# Interface changes in a nanobody against a Cohaesibacter acetyltransferase

The target was a ribosomal-protein-alanine N-acetyltransferase from Cohaesibacter. The site spanned a helical surface and its neighbouring strands and loops.

Target sequence: MIFPHKTTSLVTNATFEDISVLTAIHRRSFERGWSASEFQSLLGDKLVNCLVLRRSGFRIKDQIIGFVLTRSVLDESEVLTIAMDPDFRKTGGGRHLMTDLMRKLYGDRVAKLFLEVDVSNKPALSLYQNLGFEKVGERKGYYHSDTGNPSLALIMQVELTATPRQHGNQAGGKEA

Starting nanobody (VHH): EVQLVESGGGLVQAGGSLRLSCVASGIDISDSILAWYRQPPGNERDWVATIIFERTNYADSVKGRFTVSRDNAKNTLYLQMNSLEPEDTATYYCWDVDNDIWGQGTLVTVSS

This is the structural model for those sequences.
Amino acid sequence: MIFPHKTTSLVTNATFEDISVLTAIHRRSFERGWSASEFQSLLGDKLVNCLVLRRSGFRIKDQIIGFVLTRSVLDESEVLTIAMDPDFRKTGGGRHLMTDLMRKLYGDRVAKLFLEVDVSNKPALSLYQNLGFEKVGERKGYYHSDTGNPSLALIMQVELTATPRQHGNQAGGKEA
Amino acid sequence: EVQLVESGGGLVQAGGSLRLSCVASGIDISDSILAWYRQPPGNERDWVATIIFERTNYADSVKGRFTVSRDNAKNTLYLQMNSLEPEDTATYYCWDVDNDIWGQGTLVTVSS
Repeated sequence: MIFPHKTTSLVTNATFEDISVLTAIHRRSFERGWSASEFQSLLGDKLVNCLVLRRSGFRIKDQIIGFVLTRSVLDESEVLTIAMDPDFRKTGGGRHLMTDLMRKLYGDRVAKLFLEVDVSNKPALSLYQNLGFEKVGERKGYYHSDTGNPSLALIMQVELTATPRQHGNQAGGKEA
Repeated sequence: EVQLVESGGGLVQAGGSLRLSCVASGIDISDSILAWYRQPPGNERDWVATIIFERTNYADSVKGRFTVSRDNAKNTLYLQMNSLEPEDTATYYCWDVDNDIWGQGTLVTVSS
């Protein structure tokens, strides 16, 4: 009988001790990765939230395999970046990060969440559509030397509540 | 230990209606993100609908004909299917998106 090889995943808030791992994952995921100082600045920003996906299991102790950063202003949030460790893609980690993010934002009474996604990233597009994201715009990128073709990013949005925020924010904005 | 059990499938004539159930154990569906998928014979699973918080979202092919609801007291997710067409023939699965757990599926056959 083979030992069970169960792994568990947990989403938690990032801490400053996580910055070196966040930097490494981001650098492996994007041509221009963000620096440790950029992550330190972002994690210190009161409007910014960072969630990390931690994996544990047989011979695996609390490994961060992905993260998402958002900035929230009033009742809207935007994904600043989302990255999975390339070795852990196609494991459902992006789904896990997004569902926990959306649950947190819903609990915080955030009404809308925005993100950008490259049109060529079919798995991400499918995931976001299945989570209720809809296209609200486009952003054209510059040529990359490899192909010569312009890149296209979709701007997508999801509404997290059926009713817009009516508490505080609306009243406060009018009175200021 | 999370389990989802679909039921309610069967044979129905085109234009008919059917209600599928997905009974959950090991989770509280009132706090869950849940979806319906279907797998037509010989094809891949296609997304049908997602229920998330206060919202439901539907694939274009089923909008206006299918309705998702949940009964928190019975820990059960429902798919009400109206105006069924032969193209709706598939095995229907419910999916716990949070835990990545699928039910065993229930077969729906729509005859012309």

All structures were computed rather than measured, so every effect on binding is a prediction. Residues are numbered sequentially along each chain, not by an antibody scheme. Each mutant was made from, and compared with, the best binder so far, called the incumbent.

## 1. F53Y

The binder's F53, in CDR2, lay against target M102, R103, Y106 and L160. The predicted verdict on F53Y was a large loss. The mutant could not be placed reliably, and the starting design was kept. The added hydroxyl may have been hard to accommodate in this background.

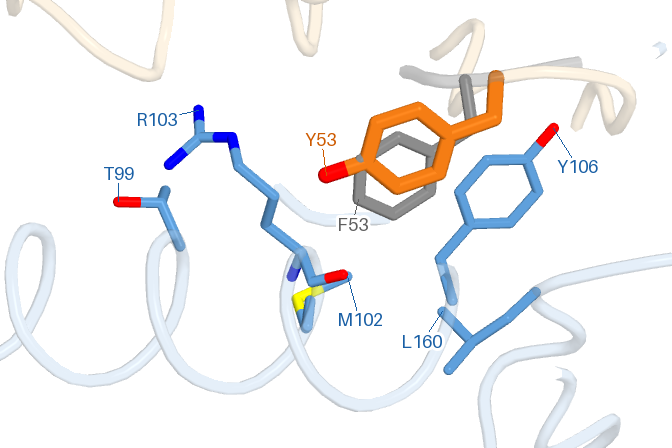
F53Y, with the old side chain gray, the new one orange, and target residues including M102, R103 and Y106 blue. Only one of the repeated predictions is pictured each time, with dashes for its possible hydrogen bonds; the description keeps to bonds found in a majority of the models.

## 2. R55L/V97I/D98T

Binder R55, in CDR2, formed a salt bridge with target E159 and hydrogen-bonded to its backbone. In CDR3, the V97 backbone bonded to target R95, and D98 paired with target R103. Against the target, the R55L/V97I/D98T form was predicted to perform better than the incumbent, and all three changes were carried forward.

L55 lay along target E159 to A162, and I97 met target N130. T98 touched target T99 and took over the backbone bond to R95, while binder I33 moved from target T99 to M102. Broader packing may have outweighed the lost salt bridges, though no change was tested alone.

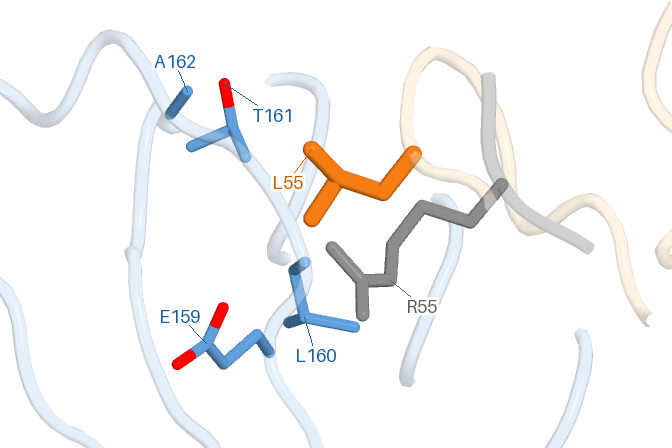
R55L beside target E159, L160, T161 and A162.

## 3. F53Y

In the new incumbent, F53 contacted target M102, R103 and Y106. By prediction, F53Y left the binder holding the target far less tightly. Y53 hydrogen-bonded to the R103 backbone and stayed against Y106, but no longer packed with M102. The new bond perhaps failed to repay that loss.

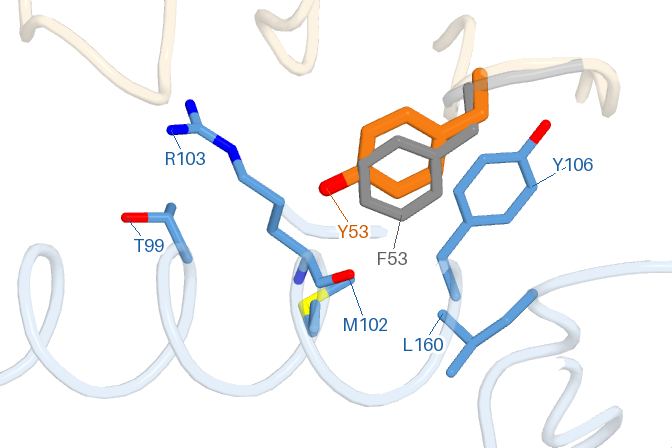
F53Y among target M102, R103, Y106 and L160.

## 4. I52F/N57K

In CDR2, I52 only grazed the target around M102, L131 and V158, and N57 had no consistent partner. The computed verdict on I52F/N57K was a loss.

K57 touched target G132 and formed a salt bridge with E134. F52 reached target M102, R103, Y106 and L160, while binder F53 lost M102 and R103. The adjacent rings possibly competed for one surface.

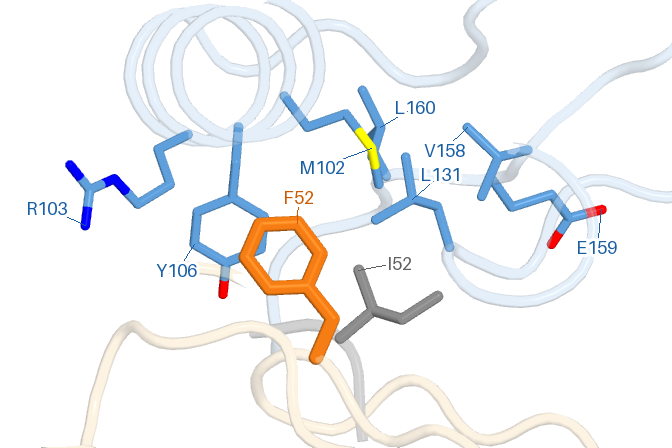
I52F near target M102, R103, Y106 and L160.

## 5. I52M

This mutant changed only the lightly engaged binder residue I52. The I52M form performed far worse than the incumbent in the model. M52 settled against target M102 and L160, and binder I97 gained target R95. These added contacts did not explain the result.

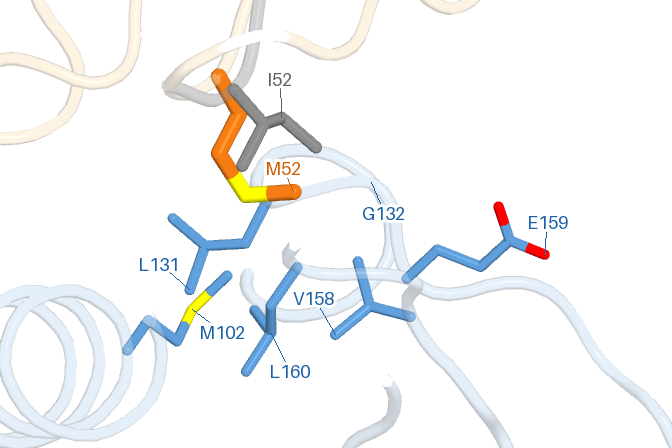
I52M near target M102, L131, V158 and L160.

## 6. I97L

Binder I97 rested on target N130. I97L was predicted to leave the nanobody binding less tightly. L97 instead met target R95 and L131, bonding to R95 through its backbone, and binder T98 lost target T99. Although contacts appeared elsewhere, isoleucine's branching close to the backbone may have shaped CDR3 more suitably.

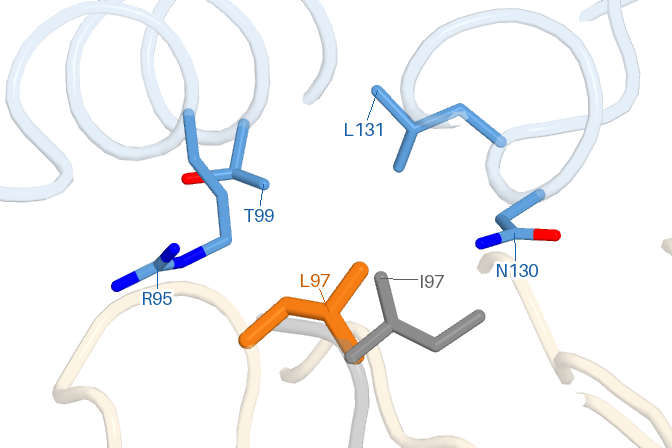
I97L with target R95, T99, N130 and L131.

## 7. E54G/L55R

Binder E54, in CDR2, packed against and hydrogen-bonded to target Y106, while L55 covered target E159 to A162. For E54G/L55R, the predicted verdict was a loss.

R55 recovered its salt bridge with E159, but G54 merely brushed A162. The restored charge pair apparently could not replace the Y106 contacts and the leucine's wider packing.

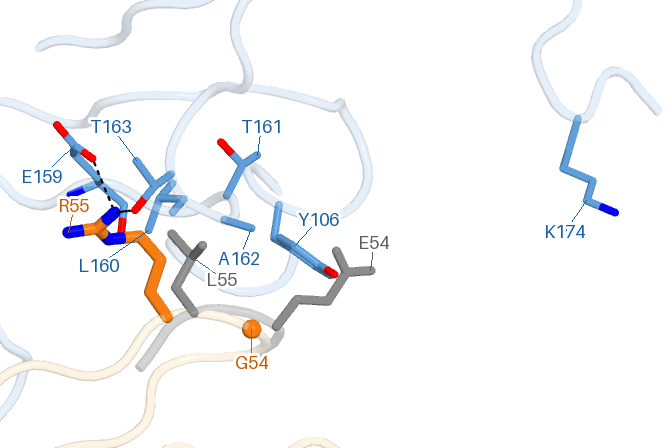
E54G/L55R with target Y106 and E159 to T163.

## 8. E54V/L55Y

The same binder positions, facing target Y106 and E159 to A162, were changed again. Against the target, the modelled E54V/L55Y form fared far worse than the incumbent. V54 touched target T161 instead of Y106, and Y55 retained only E159. Valine's inability to offer a side-chain hydrogen bond may have contributed, as may a poor fit of the rigid ring.

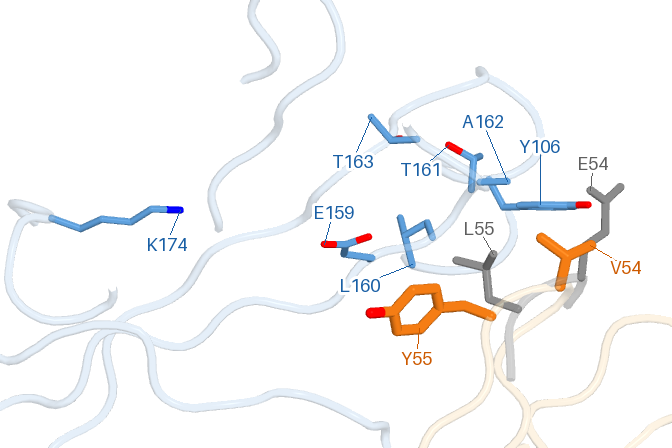
E54V/L55Y beside target Y106, E159 and T161.

## 9. I52G/F53L/I97L

Binder I52 skimmed the target, F53 lay on target M102, R103 and Y106, and I97 met target N130. I52G/F53L/I97L was expected to leave binding much weaker. No dependable binding arrangement emerged. Losing the ring while making CDR2 more flexible plausibly added to the cost already seen for I97L.

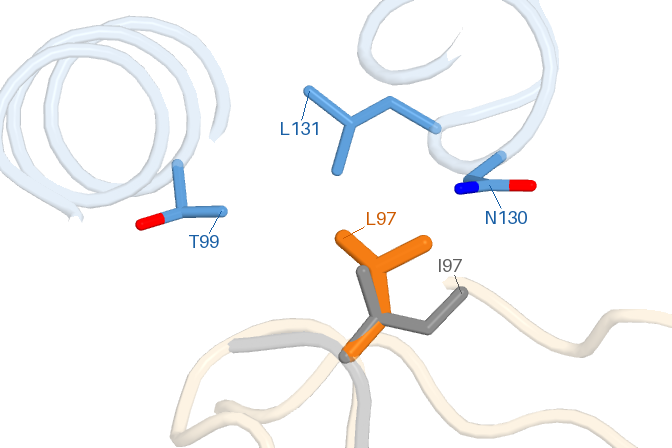
I97L, laid onto the earlier design's pose, near target T99, N130 and L131.

## 10. L55T/D100T

Binder L55 ran along target E159 to A162, and D100, in CDR3, leaned on target R95. The computed verdict on L55T/D100T was a large loss. The mutant's placement was uncertain. Less hydrophobic surface at 55, or the missing negative charge near R95, could have been responsible.

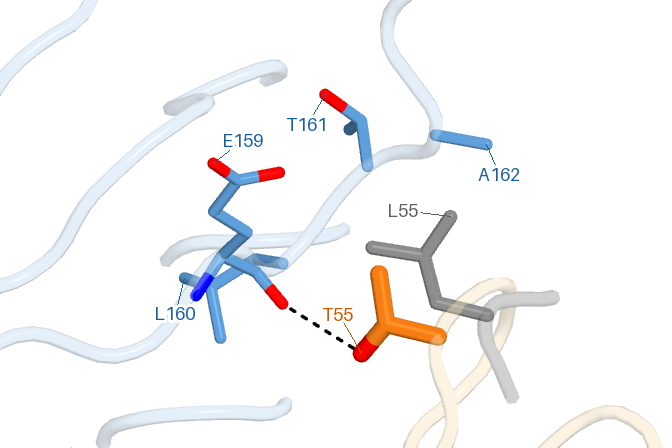
L55T alongside target E159 to A162.

## 11. I33A/D100N

Binder I33, in CDR1, touched target M102, and D100 touched target R95. The I33A/D100N form was predicted to perform far worse than the incumbent. It too lacked a well-defined position on the target. Alanine may have been too short to reach M102, but its effect could not be separated from that of neutralizing D100.

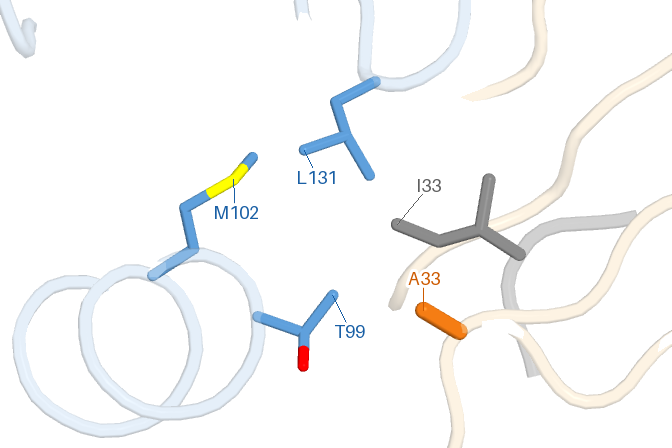
I33A near target T99, M102 and L131.

## 12. F53Y/N57K

Binder F53 sat against target M102, R103 and Y106, while N57 made no lasting contact. By prediction, F53Y/N57K left the binder holding the target more tightly, and this mutant became the incumbent.

Y53 hydrogen-bonded to the R103 backbone while keeping both M102 and Y106. K57 bonded to the backbone of target G132 and formed a salt bridge with E134. Only N57K distinguished this design from mutant 3, so the lysine made the difference, perhaps by anchoring CDR2 where tyrosine could bond and pack at once.

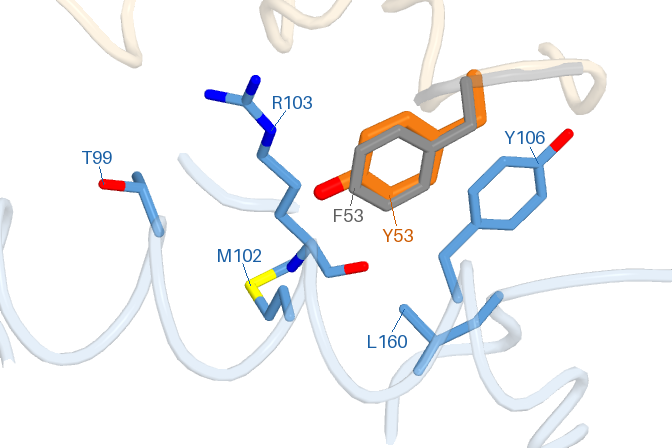
F53Y with target T99, M102, R103 and Y106.

## 13. I52F

Binder I52 still made only glancing contact around target M102, L131 and V158. The predicted verdict on I52F was a loss. The binder shifted, with F52 occupying target M102, R103 and Y106, while binder Y53 lost M102 and its bond to R103. As in mutant 4, the new ring seemed to displace its neighbour.

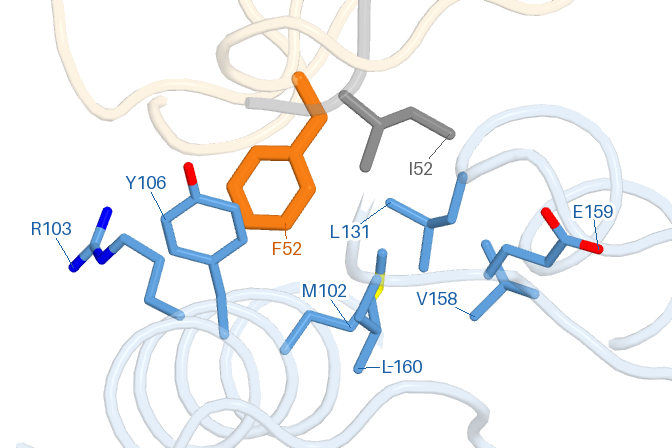
I52F among target M102, R103, Y106 and L131.

## 14. Y53T

Binder Y53 engaged target M102, Y106 and the R103 backbone. In the model, the Y53T form performed far worse than the incumbent. T53 kept only Y106, the binder moved, and K57 lost its bond to target G132. A large ring at 53 probably helped to seat the whole loop.

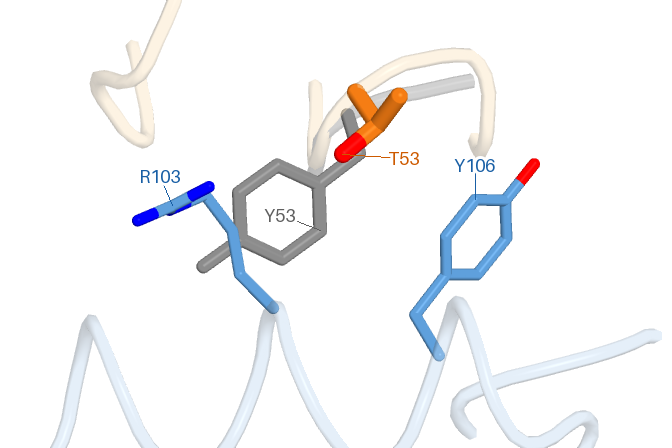
Y53T near target R103 and Y106, with the old binder laid onto the new pose.

## 15. D31A/T50D/I52T

Binder D31, in CDR1, contacted target R103. In CDR2, T50 just reached target N130, and I52 sat loosely near target M102. D31A/T50D/I52T was computed to leave the binder attached far less tightly. No reliable complex was obtained. Charged and polar groups at 50 and 52 may have been costly to bury, but the cause remained unresolved.

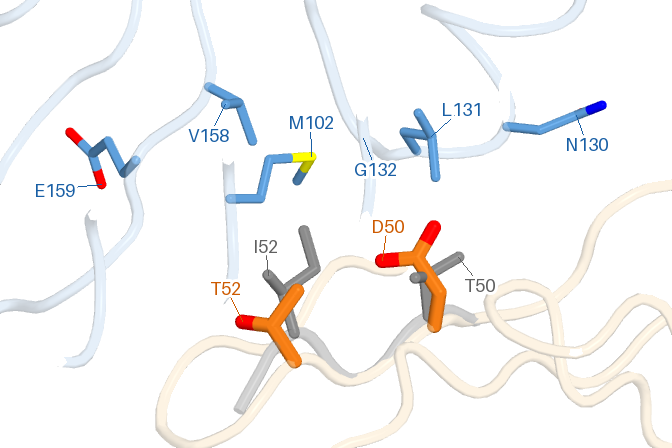
T50D/I52T, laid onto the earlier design's pose, near target M102, N130 and L131.

## 16. D31Y

Binder D31, lying against target R103, was changed alone. The predicted verdict on D31Y was a gain, and the change was kept. Y31 also packed against R103. With the partner unchanged, the reason was uncertain, though an aromatic face can offer arginine broader packing and a cation–π interaction.

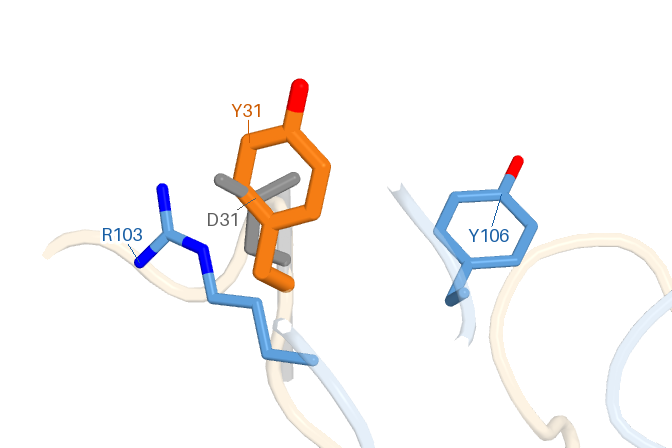
D31Y beside target R103 and Y106.

## Final design and target preferences

The best design overall carried D31Y/F53Y/R55L/N57K/V97I/D98T and was predicted to bind far better than the start, through a confidently modelled interface.

Final sequence: EVQLVESGGGLVQAGGSLRLSCVASGIDISYSILAWYRQPPGNERDWVATIIYELTKYADSVKGRFTVSRDNAKNTLYLQMNSLEPEDTATYYCWDITNDIWGQGTLVTVSS

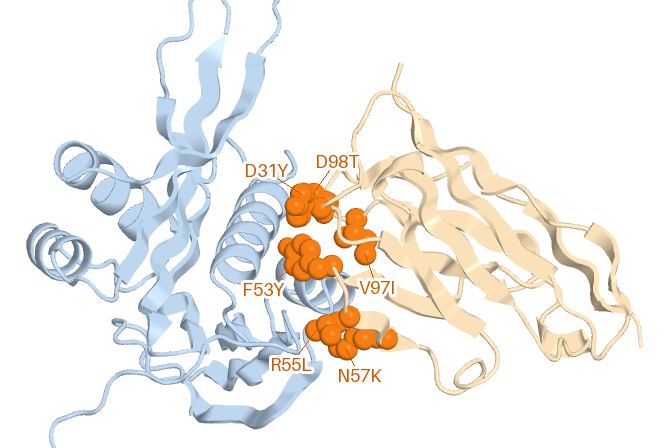
The final complex, with the target pale blue, the binder pale orange, and side chains that differ from the start as orange spheres.

The predictions favored an interface built around CDR2. They called for an aromatic ring at binder position 53 against target M102, R103 and Y106, with tyrosine preferred only alongside K57, which paired with target E134. The favored designs also had glutamate at 54 bonded to target Y106 and leucine at 55 along target E159 to T161.

In CDR1, the models preferred tyrosine at 31 against target R103 and retained hydrophobic I33 on target M102. Binder Y37, W95 and I97 gathered around target N130, while T98 and acidic D100 met target R95. Support for positions 33, 54, 55, 98 and 100 came only from combined changes, and Y37 and W95 were never varied.

The predictions argued against phenylalanine or methionine at 52 despite their added contacts, against a small side chain at 53, and against leucine at 97. More tentatively, they disfavored shortening I33, replacing E54 or L55, and neutralizing D100.